User: The target is a YhbY family putative RNA-binding protein from Bombilactobacillus, and the binder is a nanobody.

Target: MLNKQQQRFLKKRAQKLPASLQIGKNGLAVTNLEQLQQQLNNQELVKVSVLQNAIVSPIDVITAVQNFDRRILKIQAIGRVIVFYKRAPQKAKRNLSLEVDQIR

Starting design: QVQLVQSGGGLVQAGGSLRLSCAASVRLDYLSSMGWYRQAPGKQRELVADINYRGDTDYADSGKGRFTISRDNAKNTVYLQMNRLKPEDTAVYYCHAKFFGSARTDAWGQGTQVTVSS

The predicted pose of the binder on its target:
Amino acid sequence: MLNKQQQRFLKKRAQKLPASLQIGKNGLAVTNLEQLQQQLNNQELVKVSVLQNAIVSPIDVITAVQNFDRRILKIQAIGRVIVFYKRAPQKAKRNLSLEVDQIR
Amino acid sequence: QVQLVQSGGGLVQAGGSLRLSCAASVRLDYLSSMGWYRQAPGKQRELVADINYRGDTDYADSGKGRFTISRDNAKNTVYLQMNRLKPEDTAVYYCHAKFFGSARTDAWGQGTQVTVSS
């Protein structure tokens, strides 16, 4: 569980983060979930854009992501942009999560 | 809207076999699961078989050991092989699909009659 200061830190970090995954007109596929998980396993913070023509809502995406991998946390959802966070399972990939852990 | 078009079904003698098909209007990797339900007259619709995106299968006890669900991603189609059919299997069979995320309404096929005579 992230405390309020850790969440604020992650939201601030996410401001400069470009969206690295888009959910388009065909909706959410298993490959989108796998790509998000792979990116989070390496980068620990990922911004997802649900395009205007998508047949799924941001709420649909959040629900599916959390059901797919329960360790993925939603940090922010503003409009059709969602920020997800996950502690990398490999210690060598843990950079952001180490910063987060130091925040009280 | 996702459309599910069913084929197969019909009349068969007890002990016989039928193969039901269900073709989706989208690639199967957009569906979290697909399967079949059935409804006999005066009864509620009940699960028969389901296959999820990981390939995990779930079978109702009534058909376990006799029914096999499978999918063909290239044809966007799911199959139900029904062997050793019994008169108790007589029902309308409905293809069913779920999407990723819980907010979208599930998709249903038009239904196909399966009648098993003694």

How does this design sit on the target?

Model: All structures and binding effects here come from computation, not measurement. Residues are numbered sequentially along each chain, without an antibody scheme.

The nanobody covers a stretch where a target loop enters a helix. In CDR1, Tyr30 lies against target Asn26, Gly27, Leu28 and Ala29, while Asp29 forms a backbone-to-backbone hydrogen bond with target Val30. Tyr53 in CDR2 meets target Val30 and Phe68. In CDR3, Phe100 rests on target Leu28, Ala29, Val30 and Leu33, the Ala103 backbone hydrogen-bonds to target Asp60, and Arg104 leans on target Ile55.

User: What does the first step, D29L+R54L+F100L, do?

Model: It ranks far lower than the start. Binder Asp29 and Phe100 both engage target Val30 beforehand, while Arg54 in CDR2 only grazes target Phe68. The variant cannot be placed reliably, so its contacts are unknown, and no single replacement can be blamed.

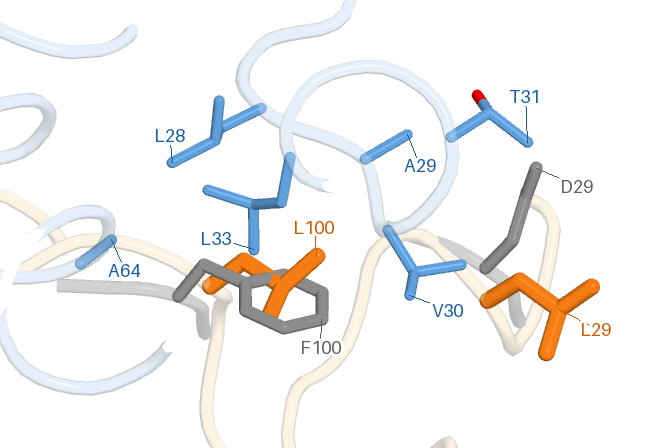
F100L and D29L are laid onto the earlier pose near target Leu28 to Thr31, with old side chains gray, new ones orange and target residues blue. These views use one predicted model apiece and draw its polar contacts as dashes; the description keeps to bonds found in a majority of the models.

User: What about R104K?

Model: The ranking is essentially unchanged, so the starting design stays. Binder Arg104 rests against target Ile55, whereas lysine keeps the positive charge but finds no lasting contact. That suggests this packing contributes little.

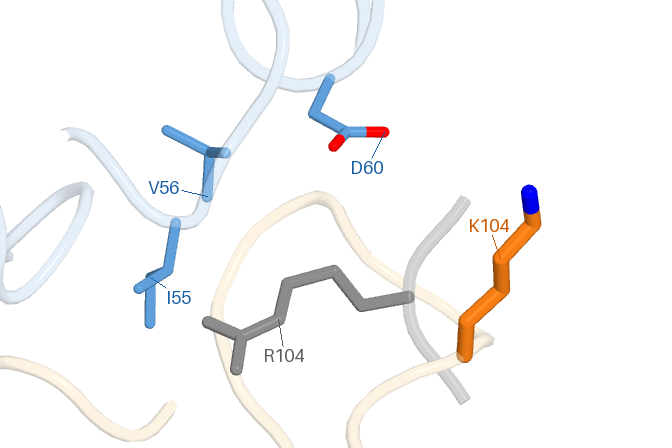
R104K is shown with target Ile55, Val56 and Asp60.

User: How does R54Y fare?

Model: It is predicted to diminish binding. Binder Arg54 only brushes target Phe68, and with tyrosine the pose becomes uncertain. A flexible, charged side chain gives way to a rigid ring, but so faint a contact does not explain the drop.

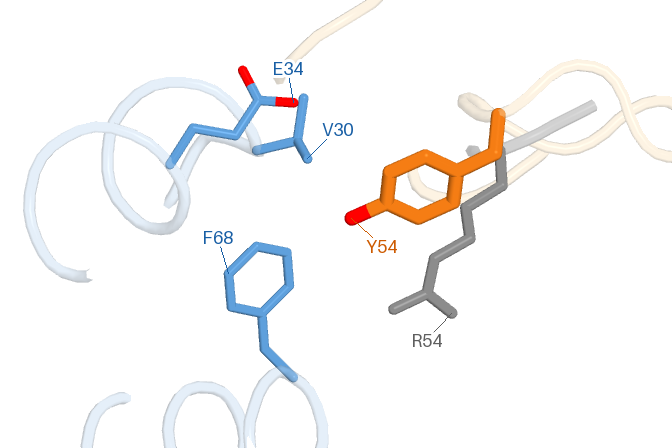
R54Y appears beside target Val30, Glu34 and Phe68.

User: And Y30L?

Model: This ranks lower and is set aside. Binder Tyr30 spans the target loop from Asn26 to Ala29, and the leucine variant has no dependable placement. A broad, flat ring probably covers that loop better than a smaller, branched side chain.

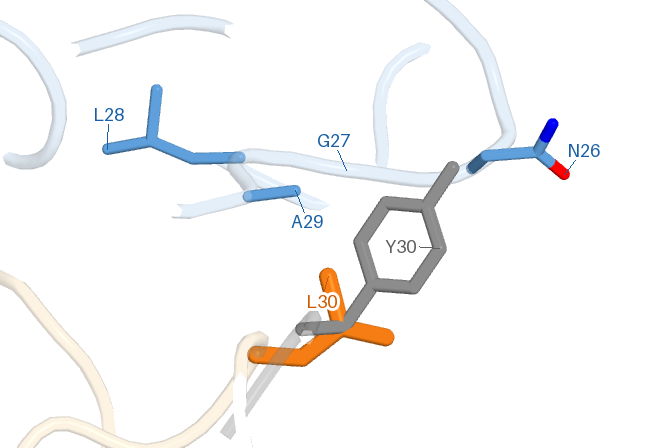
Y30L is shown against target Asn26, Gly27, Leu28 and Ala29.

User: What happens with F100L alone?

Model: It ranks higher and becomes the best design so far. Binder Leu100 touches the same target residues as phenylalanine: Leu28, Ala29, Val30 and Leu33. Elsewhere, binder Asp29 gains packing against target Val30 and a hydrogen bond to target Thr31, and binder Arg54 now hydrogen-bonds to the backbone of target Phe68.

Leucine keeps the hydrophobic character this patch offers with less bulk, which may let neighbouring loops settle closer. It also suggests that the first step's loss involves D29L, R54L or both.

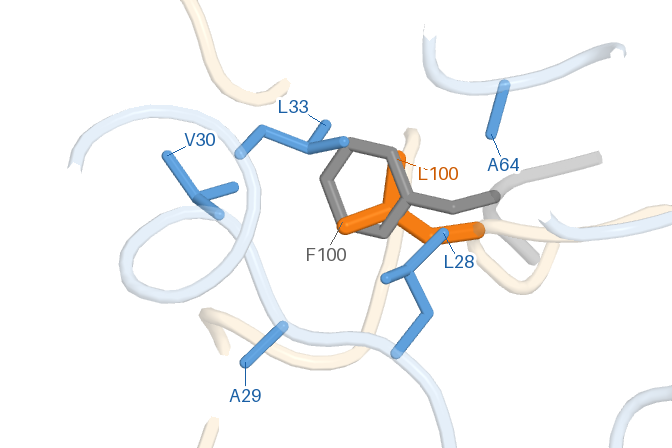
F100L is shown among target Leu28, Ala29, Val30, Leu33 and Ala64.

User: With Leu100 carried forward, what does R27Y+Y53A+R54S do?

Model: It is predicted to diminish binding sharply. Beforehand, binder Arg27 skims target Ala29 and Thr31, Tyr53 lies against target Val30 and Phe68, and Arg54 bonds to that phenylalanine's backbone. Alanine and serine may be too short to keep those contacts, but the new pose is unresolved and the effects cannot be separated.

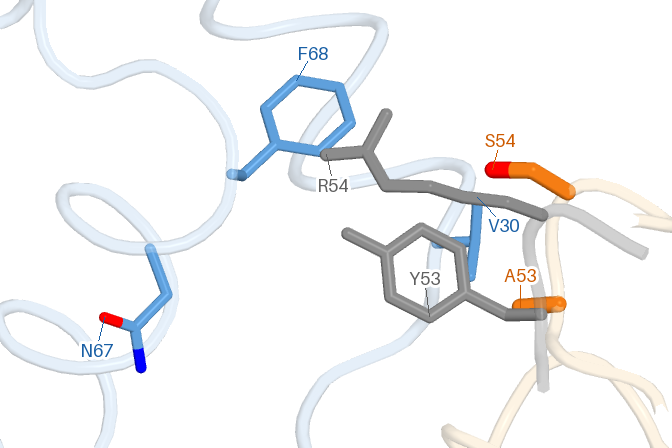
Y53A and R54S appear with target Val30, Asn67 and Phe68.

User: How about G101L+R104E?

Model: The pair ranks far lower, without a trustworthy pose. Binder Gly101 lightly touches target Leu28, Asp60 and Ala64, and Arg104 meets target Ile55. Leucine could crowd a spot that previously holds no side chain, and glutamate could repel target Asp60. Either might account for the loss.

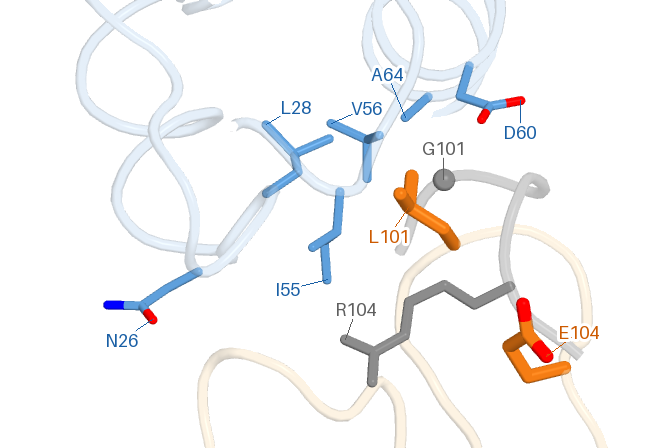
G101L and R104E are shown near target Leu28, Ile55, Asp60 and Ala64.

User: What comes of Y30V+S102L+A103M?

Model: It also ranks far lower, and its placement is unclear. Valine removes the binder ring covering target Asn26 to Ala29. Binder Ser102 and Ala103 both graze target Asp60, with Ala103 also near target Ile55 and Val56. Larger hydrophobic groups may sit poorly beside that carboxylate, though losing the ring could be enough.

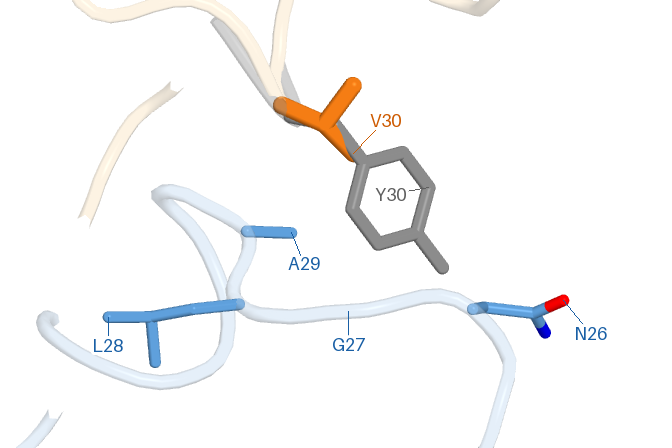
Y30V is drawn beside target Asn26 to Ala29.

User: What does V26P do?

Model: This replacement is predicted to diminish binding greatly. Binder Val26 has no persistent target contact, and the proline variant cannot be positioned with confidence, so contacts offer no explanation. Proline restricts the backbone and removes its amide hydrogen, which might distort CDR1.

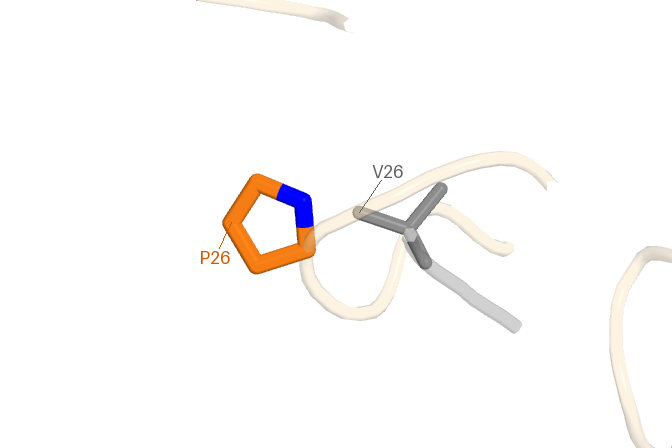
V26P is shown with no target residue close enough to draw.

User: And D29N+Y30N+S102Y?

Model: That step ranks far lower and leaves the pose unsettled. Binder Asp29, which engages target Val30 and Thr31, loses its charge, while Tyr30 loses the ring lying along the target loop. Tyrosine also adds bulk where binder Ser102 just reaches target Asp60. Any of these could contribute.

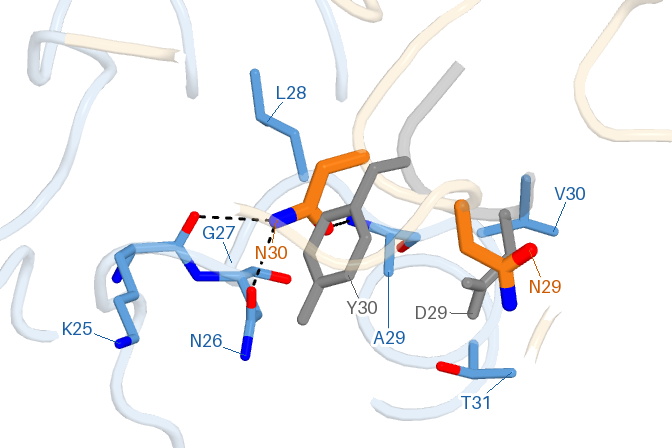
Y30N and D29N appear along target Lys25 to Thr31.

User: How does Y30L fare now that the binder has Leu100?

Model: It ranks far lower than the best design so far. Again, binder Tyr30's packing along target Asn26 to Ala29 gives way to an uncertain pose. Seeing this isolated loss in both backgrounds suggests that hydrophobicity alone is insufficient there, and that tyrosine's shape matters.

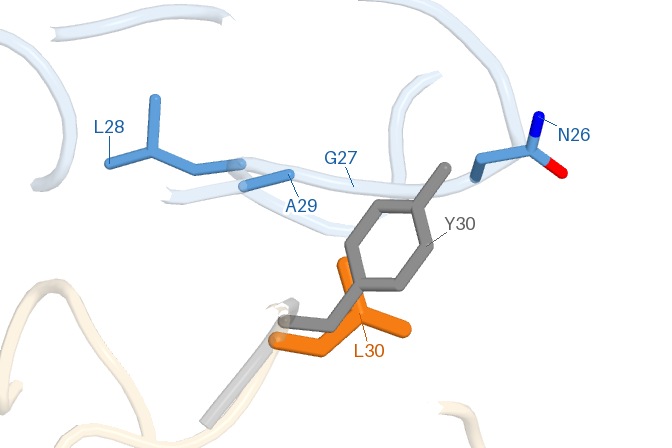
Y30L is pictured with target Asn26, Gly27, Leu28 and Ala29.

User: What about D29N+R54S+S102R?

Model: Together they are predicted to diminish binding substantially. The step alters binder Asp29, hydrogen-bonded to target Val30 and Thr31, and Arg54, bonded to the target Phe68 backbone. Arginine at binder position 102 could in principle pair with target Asp60, which serine grazes, but no reliable pose supports that. The cause remains unassigned.

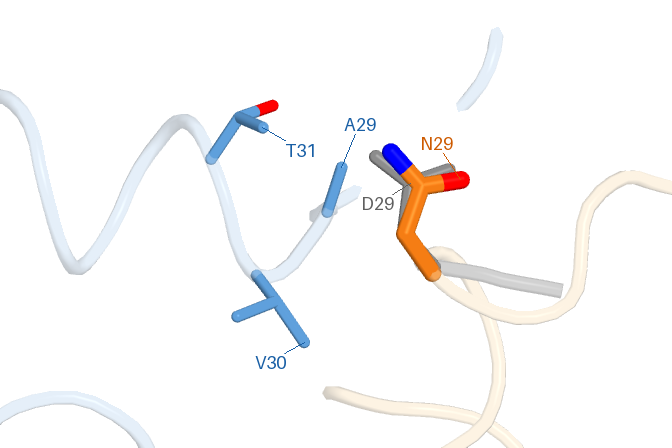
D29N is shown beside target Ala29, Val30 and Thr31.

User: What is the result of D29L+Y30Q+Y53T?

Model: It ranks far lower, with no clear binding geometry. Leucine cannot make side-chain hydrogen bonds where binder Asp29 meets target Thr31. The other replacements remove the binder rings lying against target Asn26 to Ala29 and against target Val30 and Phe68. Polar and packing contacts plausibly suffer together.

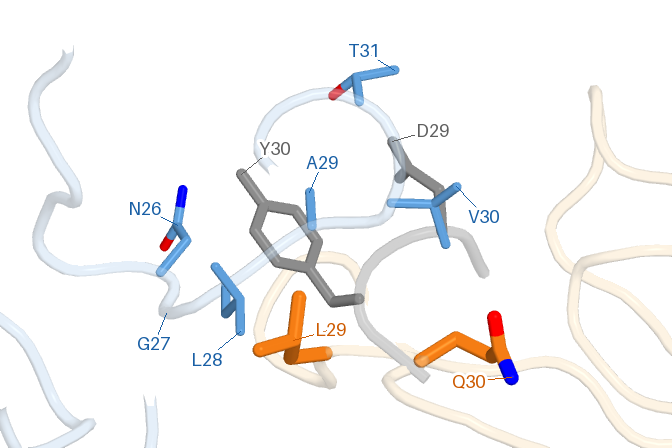
D29L and Y30Q are laid onto the earlier pose beside target Asn26 to Thr31.

User: How does F99Y+T105L do?

Model: It is predicted to boost binding greatly and becomes the best design so far. Neither binder Phe99 nor Thr105 holds a steady target contact, but Tyr99 and Leu105 both pack against target Ile55. Leucine offers more nonpolar surface than threonine, which should suit isoleucine, although neither replacement can be credited alone.

CDR1 gains too: Val26 packs against target Asn26, Arg27 hydrogen-bonds to target Thr31, and Asp29 bonds to that threonine's backbone. Meanwhile, binder Tyr53 and Arg54 lose their contacts with target Phe68, and Leu100 leaves target Leu33. The nanobody appears to shift its grip, so those contacts seem dispensable in this arrangement.

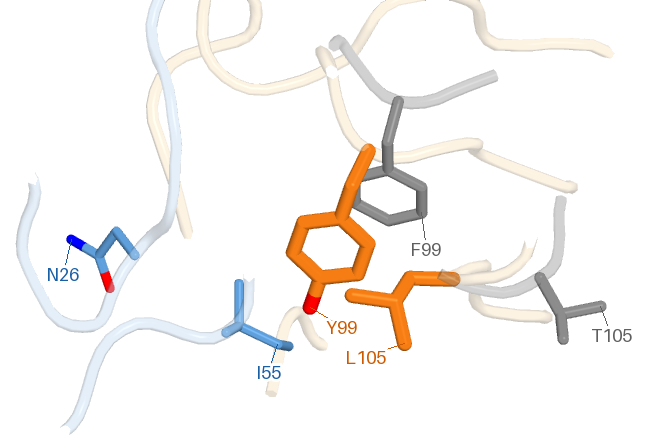
F99Y and T105L are shown with target Asn26 and Ile55.

User: With Tyr99 and Leu105 kept, what does D29F+L105F do?

Model: It ranks far lower, and the variant has no credible pose. Binder Asp29 fits closely against target Val30 and Thr31 through packing and hydrogen bonds, a setting that probably suits a bulky nonpolar ring poorly. Phenylalanine may also fit target Ile55 less well than binder Leu105 does.

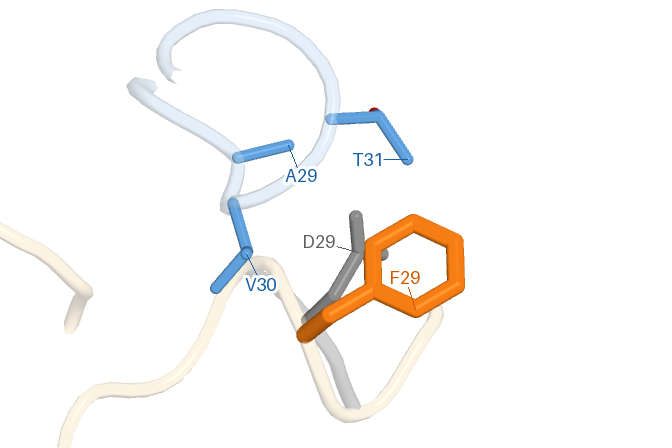
D29F is laid onto the earlier pose near target Ala29, Val30 and Thr31.

User: And L105Y by itself?

Model: This is predicted to diminish binding, so leucine stays. Binder Leu105 packs against target Ile55, whereas tyrosine only brushes it. The larger side chain makes less contact, suggesting that a branched aliphatic shape fits here better than a flat ring with a polar tip.

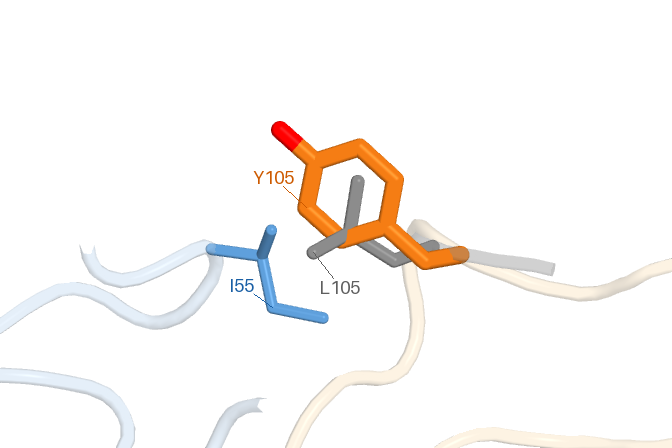
L105Y appears beside target Ile55.

User: What happens with D29S+Y30T?

Model: The pair ranks far lower, with its placement in doubt. Both new side chains can form hydrogen bonds, but serine may not reach target Thr31 as binder Asp29 does. Threonine also offers much less surface than binder Tyr30 for covering target Asn26 to Ala29.

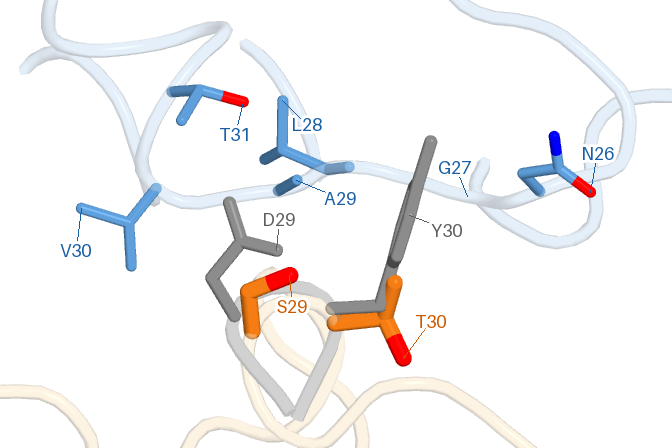
D29S and Y30T are shown along target Asn26 to Thr31.

User: What does R54K+S102A+D106E do?

Model: It ranks higher, and all three replacements are kept. Binder positions 54 and 106 have no stable target contact before or after. Ala102 grazes target Val56 as well as Asp60, which serine already touches lightly. The clearer changes lie elsewhere: binder Arg104 forms a salt bridge with target Asp60, and Asp29 adds a hydrogen bond to the target Val30 backbone. These conservative replacements may act indirectly by adjusting the loops, but none is isolated.

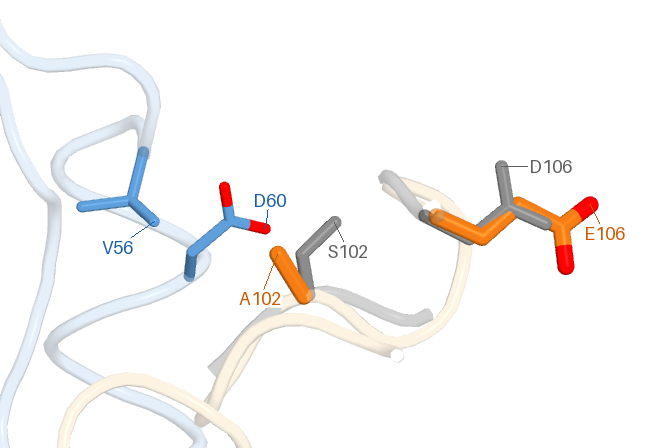
S102A and D106E are drawn with target Val56 and Asp60.

User: Which design is best overall?

Model: The one carrying R54K+F99Y+F100L+S102A+T105L+D106E. It ranks far higher than the start, and its interface is predicted with confidence.

Final design: QVQLVQSGGGLVQAGGSLRLSCAASVRLDYLSSMGWYRQAPGKQRELVADINYKGDTDYADSGKGRFTISRDNAKNTVYLQMNRLKPEDTAVYYCHAKYLGAARLEAWGQGTQVTVSS

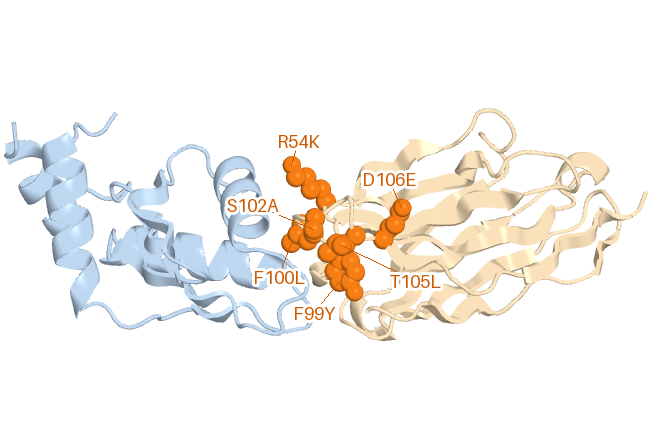
The whole final complex shows the target in pale blue, the binder in pale orange and side chains that differ from the start as orange spheres.

User: What does this target want from a binder?

Model: The predictions favor a close fit along target Asn26 to Thr31. Binder Tyr30 supplies a broad ring for the loop, and Asp29 supplies a short polar side chain and hydrogen bonds at the helix start, supported by Val26 and Arg27. The case for Tyr30 is firmer, since Asp29 is only replaced alongside other residues. Around target Val30, the favored design keeps binder Tyr53 and uses leucine rather than phenylalanine at position 100.

At the other patch, the predictions favor hydrophobic packing on target Ile55 from binder Tyr99 and Leu105, with positively charged Arg104 beside target Asp60.

They disfavor replacing binder Tyr30 with smaller side chains, proline at position 26, and tyrosine at 54 or 105. More tentatively, because the evidence comes from combined replacements, they argue against changing binder Asp29, shrinking Tyr53, adding bulk at 101 to 103, or putting a negative charge at 104.